# Walking a nanobody across an anti-anti-sigma factor

The target was an anti-anti-sigma factor from Actinoplanes, possibly a single domain of it: MDFSIERDTDRAGKTTYLLLGGDFDRSAHRDLRRALKEAFSRARQGRVVLDMARVDELSSECVEVLLTGYTHALRGGHGYEVTNARGHVRLLLEATGLCPRREDDTLYAPVWLTGDVADAV

The starting binder was a 125-residue nanobody (VHH): QVQLVESGGGSVQAGGSLRLSCAASGKTSSIILNGWFRQAPGKEREGVAALFRRSGSTYYADSVKGRFTVSLDNAKNTVYLQMNSLKPEDTALYYCAALAVELGGGKPETASRYWGQGTQVTVSA

Predicted starting complex, target first:
Amino acid sequence: MDFSIERDTDRAGKTTYLLLGGDFDRSAHRDLRRALKEAFSRARQGRVVLDMARVDELSSECVEVLLTGYTHALRGGHGYEVTNARGHVRLLLEATGLCPRREDDTLYAPVWLTGDVADAV
Amino acid sequence: QVQLVESGGGSVQAGGSLRLSCAASGKTSSIILNGWFRQAPGKEREGVAALFRRSGSTYYADSVKGRFTVSLDNAKNTVYLQMNSLKPEDTALYYCAALAVELGGGKPETASRYWGQGTQVTVSA
């Protein structure tokens, strides 16, 4: 499968960016999990930002990894943002709680990501 | 589609235990995350516990950590919430929930949220 993950850290080391591109099928989940673990390690108490502008597809395995990353970020006090998702990928991320929705999210809190949990990454 | 049916609610005195069950039927293979939520009168619904189907990872709200345990019986497609050392502040309507992601090659992926009807838990001082 044709996917890429590029890590870039700002000069101060406070924000770690993951630039995601291509088709994140089920086989990509291990690489994505590893990249997230490394990004949080490098960010320490800073932010991790995922740029989804070039993501064409996102498997349920990868969605689970992203949700696990959110719970890790909440537990660790990290900033964690998913940016630039588009099309059906954005709709998928909104439905899972990884991106904000308009009105409907008032009934579906991001409680899947309740913090203070064992790290599964 | 997925249907969720909760059971096991009831009344118990403080310090007691209850086990809630959530039986799932339908297209359960699409479920990636199960959750338990609760809503006390006059309060907003809050998450209590969650379980990731593929990894088996679990997550708990701070207020219940160490007292509540979420688990899954794959053979029965049933998620449990074991609630121990119950306190009056645990009194609420408890909801089972599932997050399902349907993946289609070449078709847009969709995610759906499913909720049970809720089961009441009442803890007396």

Numbering runs sequentially along each chain and follows no antibody scheme. All structures and outcomes here came from prediction, with no affinity measured.

The site combined target helices, carrying Ser60 to Arg75 and His88 to Thr96, with loops around Glu57 and Trp112. The nanobody's CDR2 loop lay along the first helical stretch, with Phe52 against target Leu67 and Arg54 and Ser55 meeting the acidic Glu61 and Glu64. Binder Leu33, Phe37, Ala97 and Leu99 gathered around target Trp112, while CDR3 also reached the second stretch.

Each step mutated the reference, meaning the best nanobody so far, which was initially the starting design.

## Step 1: p.Ala98Lys and p.Arg113Gln

In CDR3, Ala98 grazed target Trp112. Arg113 hydrogen-bonded to the backbone of target Glu94 and Ala95 and formed a salt bridge with Asp105, but sat near the like-charged Arg101.

Predicted affinity held about level, and the reference stayed. Lys98 found no steady partner, and Gln113 only brushed target Ala95. The arginine's bonds may have been worth little once its repulsion was counted.

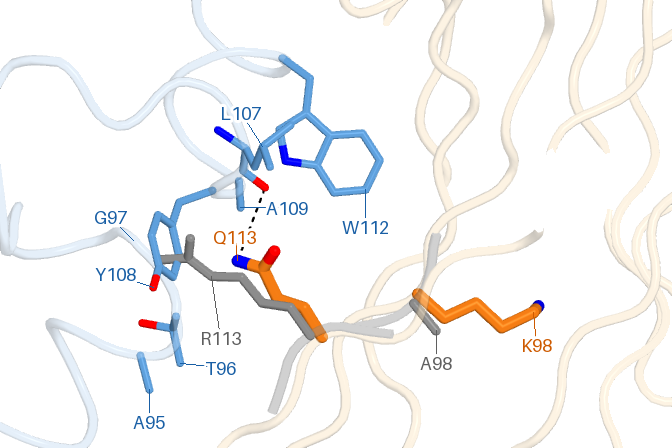
Close-up of p.Arg113Gln and p.Ala98Lys, with old side chains gray, new ones orange and target residues, including Ala95 and Trp112, blue. Each close-up shows one of several predicted models, with close polar atoms joined by dashes; the text follows the consensus of the predictions, so the two can differ.

## Step 2: p.Lys107Arg, p.Glu109Tyr and p.Arg113Tyr

Within CDR3, Lys107 had no steady contact, Glu109 lay near the equally negative target Glu57, and Arg113 made the polar contacts just described.

Computed binding went up, and all three mutations entered the reference. Tyr109 packed on target Leu58, Ser59 and Leu92. Tyr113 kept the bond to target Ala95's backbone and lay against Ala95 and Trp112, while Arg107 stayed unengaged. Trading like-charge pairs for aromatic packing probably helped, though no mutation was isolated.

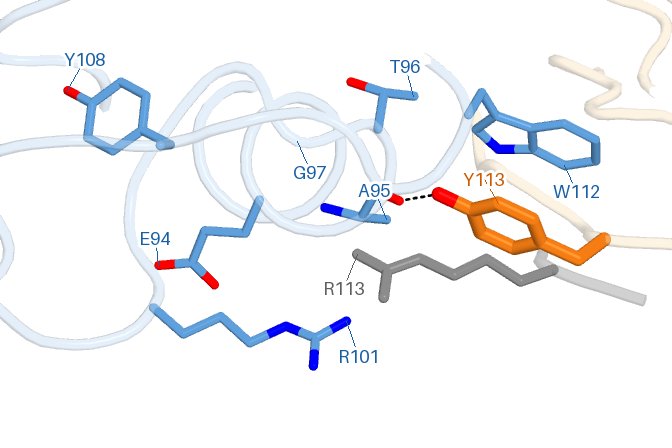
The p.Arg113Tyr mutation beside target Ala95, Arg101 and Trp112.

## Step 3: p.Arg54Lys, p.Leu99Arg and p.Pro108Gln

Arg54 in CDR2 touched target His29, salt-bridged to Glu61 and made a backbone hydrogen bond to Glu64. In CDR3, Leu99 rested on target Thr96 and Trp112, and Pro108 on His88.

The variant was predicted to bind far worse and was dropped. It could not be placed reliably on the target. A charge at the nonpolar Leu99 contact was one plausible cause among the three changes.

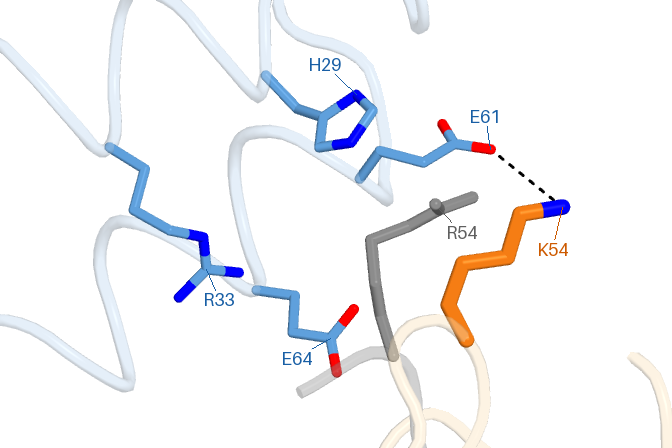
The p.Arg54Lys mutation with target His29, Arg33, Glu61 and Glu64.

## Step 4: p.Ile32His

Ile32 in CDR1 packed against Val63 and Glu64 on the target helix.

Predicted affinity fell sharply, so isoleucine stayed. The modelled complex was too uncertain to show new contacts. A flat, polar imidazole was probably a poor substitute for a branched hydrocarbon against valine.

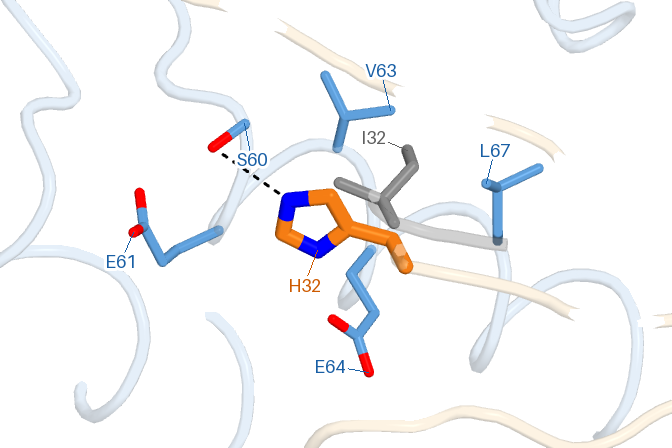
The p.Ile32His mutation near target Val63, Glu64 and Leu67.

## Step 5: p.Phe52Tyr

The ring of Phe52 in CDR2 lay across target Glu64, Leu67, Thr68 and Thr71.

The tyrosine variant underperformed in silico and was set aside. No dependable binding arrangement emerged. Tyrosine adds only a hydroxyl, which may have lacked room or a hydrogen-bond partner against the helix.

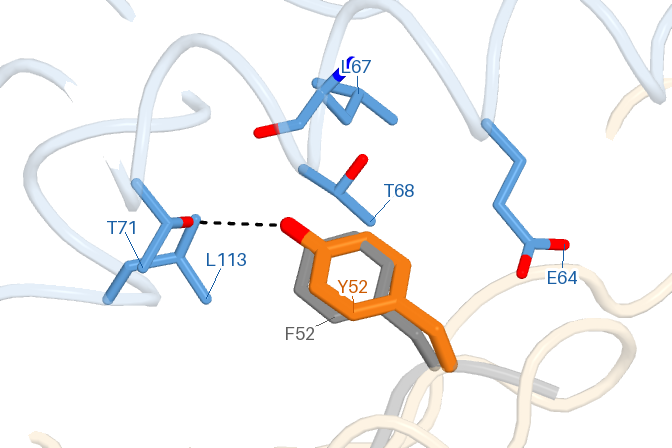
The p.Phe52Tyr mutation against target Glu64, Leu67, Thr68 and Thr71.

## Step 6: p.Pro108Gly

Pro108 in CDR3 leaned on target His88.

Predicted affinity rose, and glycine was carried forward. Gly108 only skimmed target Glu57 and His88, and binder Ala111 lost its packing on target Ala95, so the contacts did not explain the gain. Removing proline's backbone constraint may have let the loop settle more comfortably.

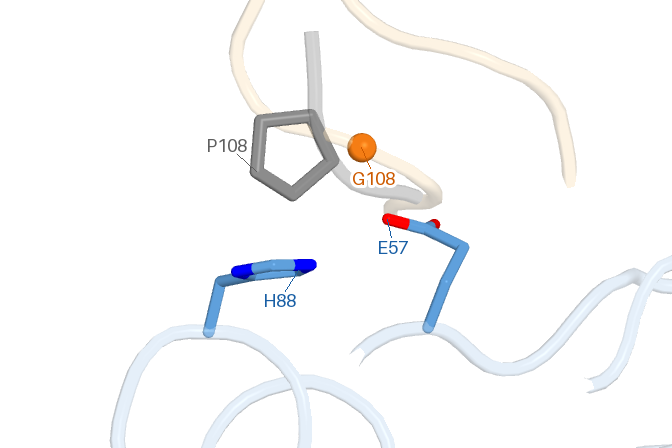
The p.Pro108Gly mutation beside target Glu57 and His88.

## Step 7: p.Ile32Lys and p.Leu99Lys

Ile32 touched target Val63 and Glu64, while Leu99 touched target Thr96 and Trp112.

Computed binding went down steeply, and the reference stood. The variant had no trustworthy placement. Burying a charge costs it contact with water, a likely penalty at either position, even with a glutamate near one.

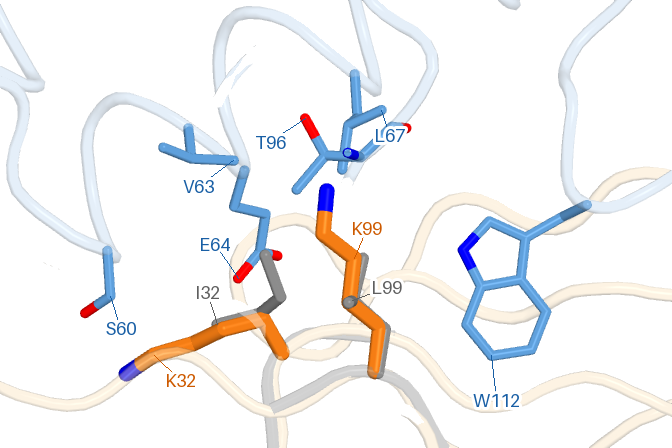
The p.Leu99Lys and p.Ile32Lys variant laid onto the earlier design's pose, with target Val63, Glu64, Thr96 and Trp112.

## Step 8: p.Leu33Ile

Leu33 in CDR1 belonged to the cluster around target Trp112.

Isoleucine was inferior by the score and was not kept. It still packed on Trp112, leaving no obvious explanation, though the two isomers may have fitted the ring differently.

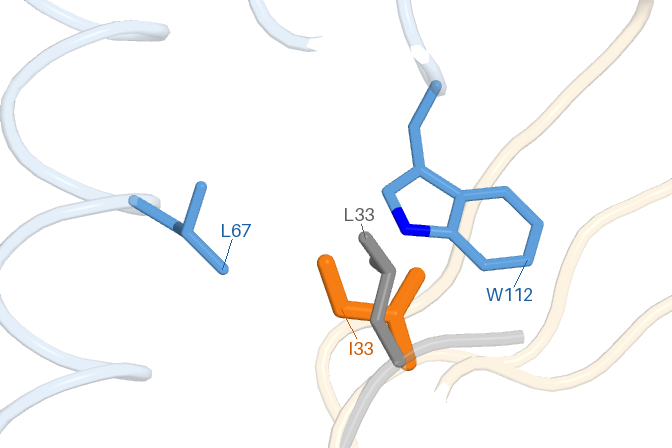
The p.Leu33Ile mutation with target Leu67 and Trp112.

## Step 9: p.Tyr59Ile

Tyr59 in CDR2 covered target Thr71, Leu74 and Leu113.

Computed binding scarcely moved, and tyrosine remained in the reference. Ile59 retained only the Leu113 contact, suggesting that the ring's wider reach added little.

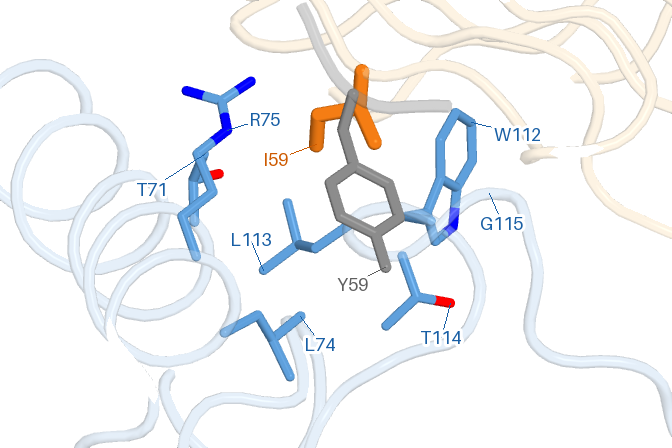
The p.Tyr59Ile mutation near target Thr71, Leu74, Arg75 and Leu113.

## Step 10: p.Leu33Val and p.Arg54Tyr

Leu33 touched target Trp112. Arg54 packed and formed salt bridges with target Glu61 and Glu64, hydrogen-bonded to Ser60, and made a backbone bond to Glu64.

The pair outperformed the reference in silico, and both mutations were adopted. Val33 still met Trp112. Tyr54 gave up the salt bridges but kept the hydrogen bonds and packed across target Ser60, Glu61 and Glu64, while binder Ser55 regained a bond to Glu64. A ring spread over the helix may have outweighed exposed charge pairs, though valine's share was unknown.

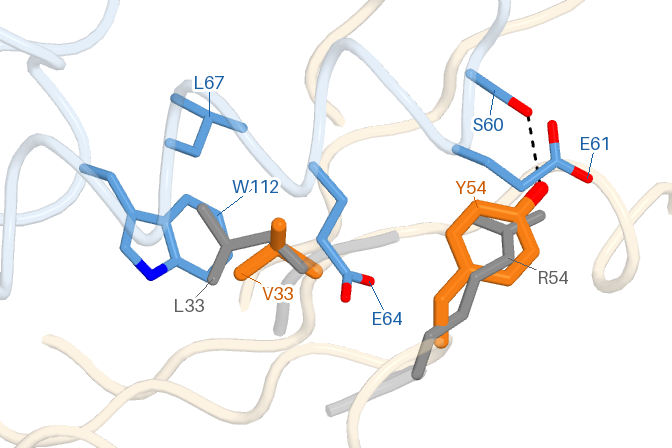
The p.Arg54Tyr and p.Leu33Val mutations with target Ser60, Glu61, Glu64 and Trp112.

## Step 11: p.Ile32Leu and p.Tyr54Phe

Ile32 sat on target Val63 and Glu64, and Tyr54 lay on the same helix, hydrogen-bonded to target Ser60.

This variant was predicted to bind worse and was discarded. Leu32 additionally touched target Ser60, whereas Phe54 lost its Ser60 contacts and reached target Arg26 and His29. Binder Arg53 and Thr58 lost backbone bonds to the target. The missing hydroxyl may have let CDR2 shift, but leucine's shape could also have mattered.

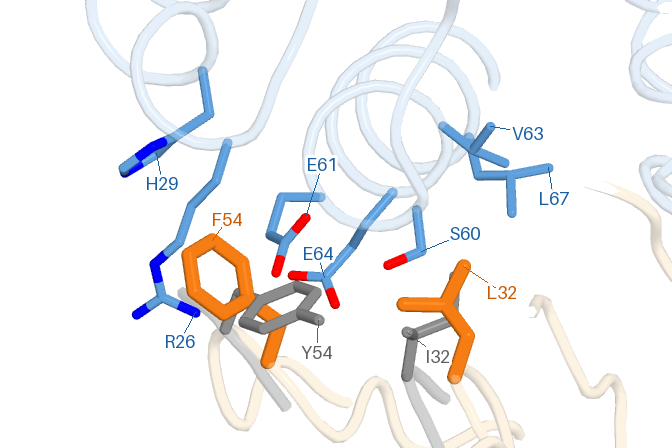
The p.Tyr54Phe and p.Ile32Leu mutations among target Arg26, His29, Ser60, Val63 and Glu64.

## Step 12: p.Ser55Thr, p.Tyr59Ala and p.Ser112Val

Ser55 bonded to target Glu64 through backbone and side chain, Tyr59 packed on target Thr71 and Leu113, and Ser112 in CDR3 grazed target Ala120.

Predicted affinity fell a long way, and none was kept. Thr55 held only the backbone bond, Ala59 hardly reached Leu113, and Val112 had no steady partner. Binder Phe52 and Arg53 also lost contacts, suggesting a general loosening of CDR2.

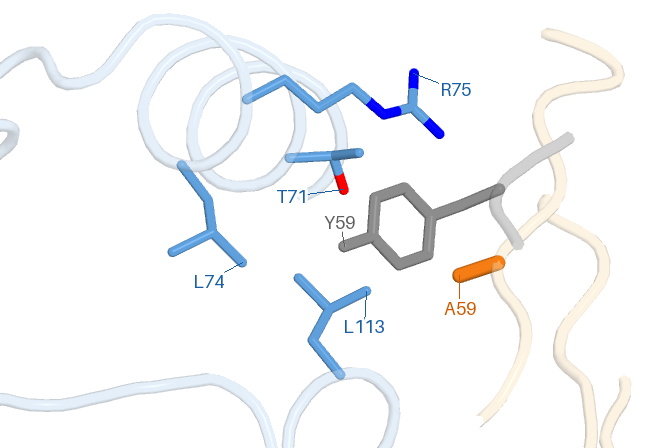
The p.Tyr59Ala mutation with target Thr71, Leu74, Arg75 and Leu113.

## Step 13: p.Ser55Ala and p.Leu99Ala

Ser55 offered its hydroxyl and backbone to target Glu64, and Leu99 now packed on target Thr96.

The double mutant was far inferior by the score, leaving the reference unchanged. Its position on the target was unresolved. Losing the hydroxyl, leaving a hollow where leucine had been, or both could have been responsible.

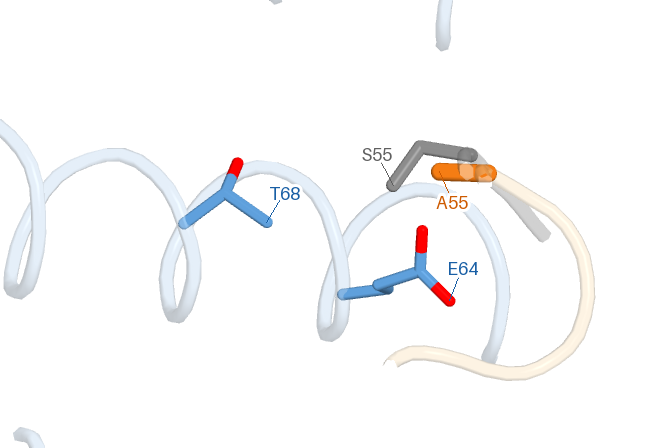
The p.Ser55Ala mutation near target Glu64 and Thr68, with the variant laid onto the earlier design's pose.

## Step 14: p.Arg53Leu and p.Tyr59Asp

Arg53 in CDR2 engaged target Glu64 only through a backbone bond, while Tyr59 rested on target Thr71 and Leu113.

Computed binding went up, making this the new reference. Leu53 preserved the backbone bond. Asp59 kept the packing and added a salt bridge to target Arg75. That charge pairing was a plausible source of the gain, although removing the binder's arginine may also have contributed.

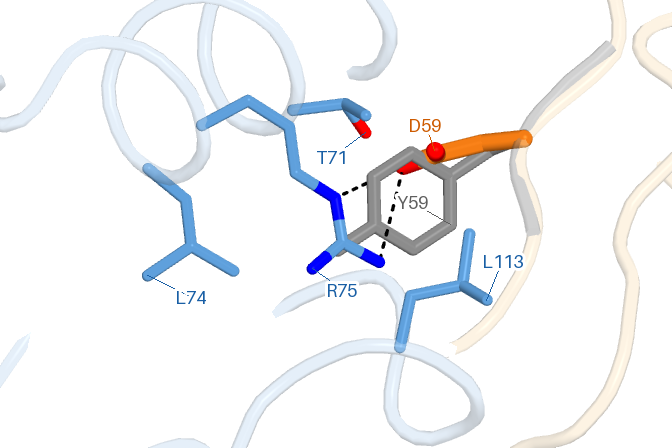
The p.Tyr59Asp mutation beside target Thr71, Arg75 and Leu113.

## Step 15: p.Tyr54Ala, p.Thr110Ser and p.Tyr113Phe

Tyr54 covered target Ser60, Glu61 and Glu64. In CDR3, Thr110 brushed target Leu92, and Tyr113 packed on target Trp112.

The variant underperformed heavily in silico and was dropped. Ala54 retained only its backbone bond to Glu64, and neighbouring Leu53 lost its own. Ser110 still brushed Leu92, and Phe113 touched target Val111 and Trp112. The losses pointed toward position 54 as the likeliest cause.

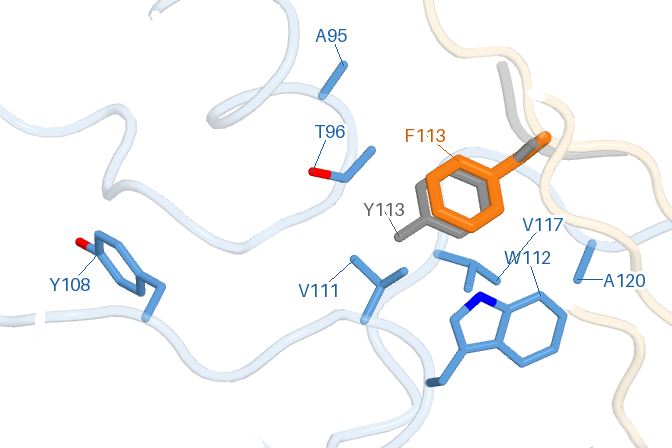
The p.Tyr113Phe mutation with target Ala95, Val111 and Trp112.

## Step 16: p.Tyr113Phe

Here Tyr113, which lay against target Trp112, was mutated alone.

Predicted affinity was essentially unchanged, and the reference kept tyrosine. Phe113 packed on target Val111, Trp112 and Val117. The hydroxyl therefore seemed dispensable, and the previous loss probably came from p.Tyr54Ala, p.Thr110Ser or both.

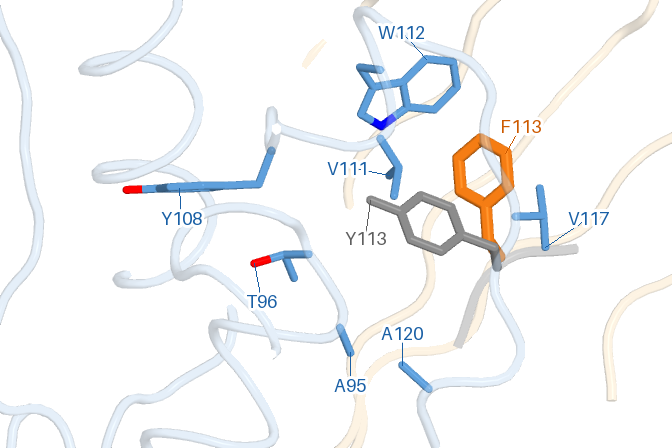
The p.Tyr113Phe mutation near target Val111, Trp112 and Val117.

## Step 17: p.Asp59Phe and p.Val101His

Asp59 paired with target Arg75 and touched Thr71 and Leu113. Val101 in CDR3 sat on target Ser60.

Computed binding went down markedly, and neither mutation was retained. Phe59 packed on the same partners without the salt bridge. His101 hydrogen-bonded to target Ser60 and reached Ser59, Val63 and Leu92, but binder Tyr54 lost its Ser60 bond and Tyr109 left target Leu58. The lost charge pair, crowding by histidine, or both probably outweighed the new contacts.

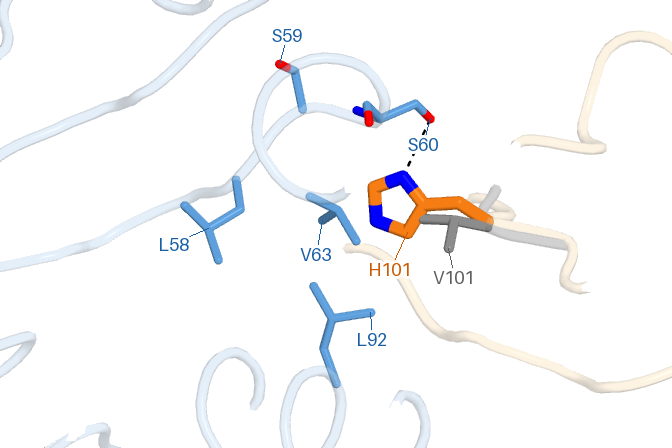
The p.Val101His mutation among target Leu58, Ser59, Ser60, Val63 and Leu92.

## Step 18: p.Leu53Val

Leu53 contacted target Glu64 through its backbone alone.

The variant was about equal by the score, so leucine stayed. Val53 made the same bond, as expected of a contact that did not involve the side chain.

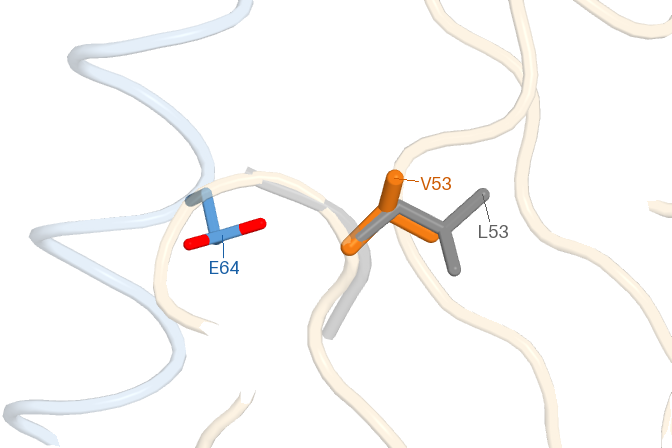
The p.Leu53Val mutation beside target Glu64.

## The resulting design and what the target favored

The best design was the reference from step 14: QVQLVESGGGSVQAGGSLRLSCAASGKTSSIIVNGWFRQAPGKEREGVAALFLYSGSTDYADSVKGRFTVSLDNAKNTVYLQMNSLKPEDTALYYCAALAVELGGGRGYTASYYWGQGTQVTVSA

It carried p.Leu33Val, p.Arg53Leu, p.Arg54Tyr, p.Tyr59Asp, p.Lys107Arg, p.Pro108Gly, p.Glu109Tyr and p.Arg113Tyr, and was predicted to bind far better than the start, with a confidently modelled interface.

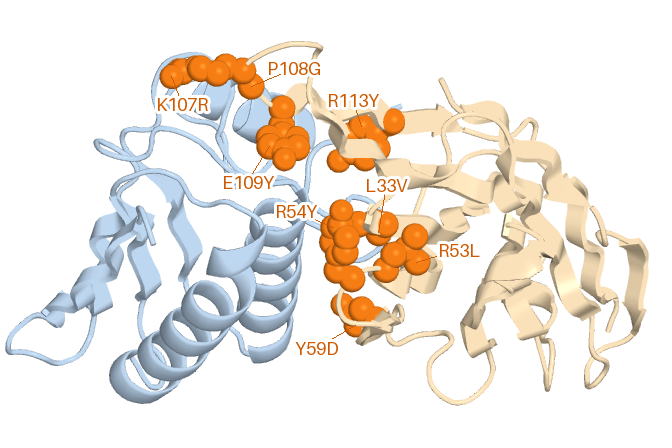
The whole final complex, with the target pale blue, the binder pale orange and side chains that differ from the start as orange spheres.

Along the target helix from Ser60 to Arg75, the predictions favored close packing supported by hydrogen bonds. Single mutations marked binder Ile32 and Phe52 as sensitive to added polarity. Combined mutations supported tyrosine at 54, serine at 55 for bonding to target Glu64, and aspartate at 59 opposite target Arg75. Position 53 made its contact through the backbone and accepted leucine or valine.

Around target Trp112, the favored binder offered a largely nonpolar cradle of Val33, Phe37, Ala97 and either tyrosine or phenylalanine at 113. Elsewhere in CDR3, the predictions preferred glycine at 108 and, less separably, tyrosine at 109, leucine at 99 and a compact valine at 101.

They argued against polar or charged replacements at binder position 32, isoleucine at 33 and a hydroxyl at 52. Every variant that replaced Leu99 or Ser55 also had much lower predicted affinity, though always alongside other mutations. Extra contacts were no guarantee of better computed binding, particularly when they came at the cost of the hydrogen bonds already holding CDR2 against the helix.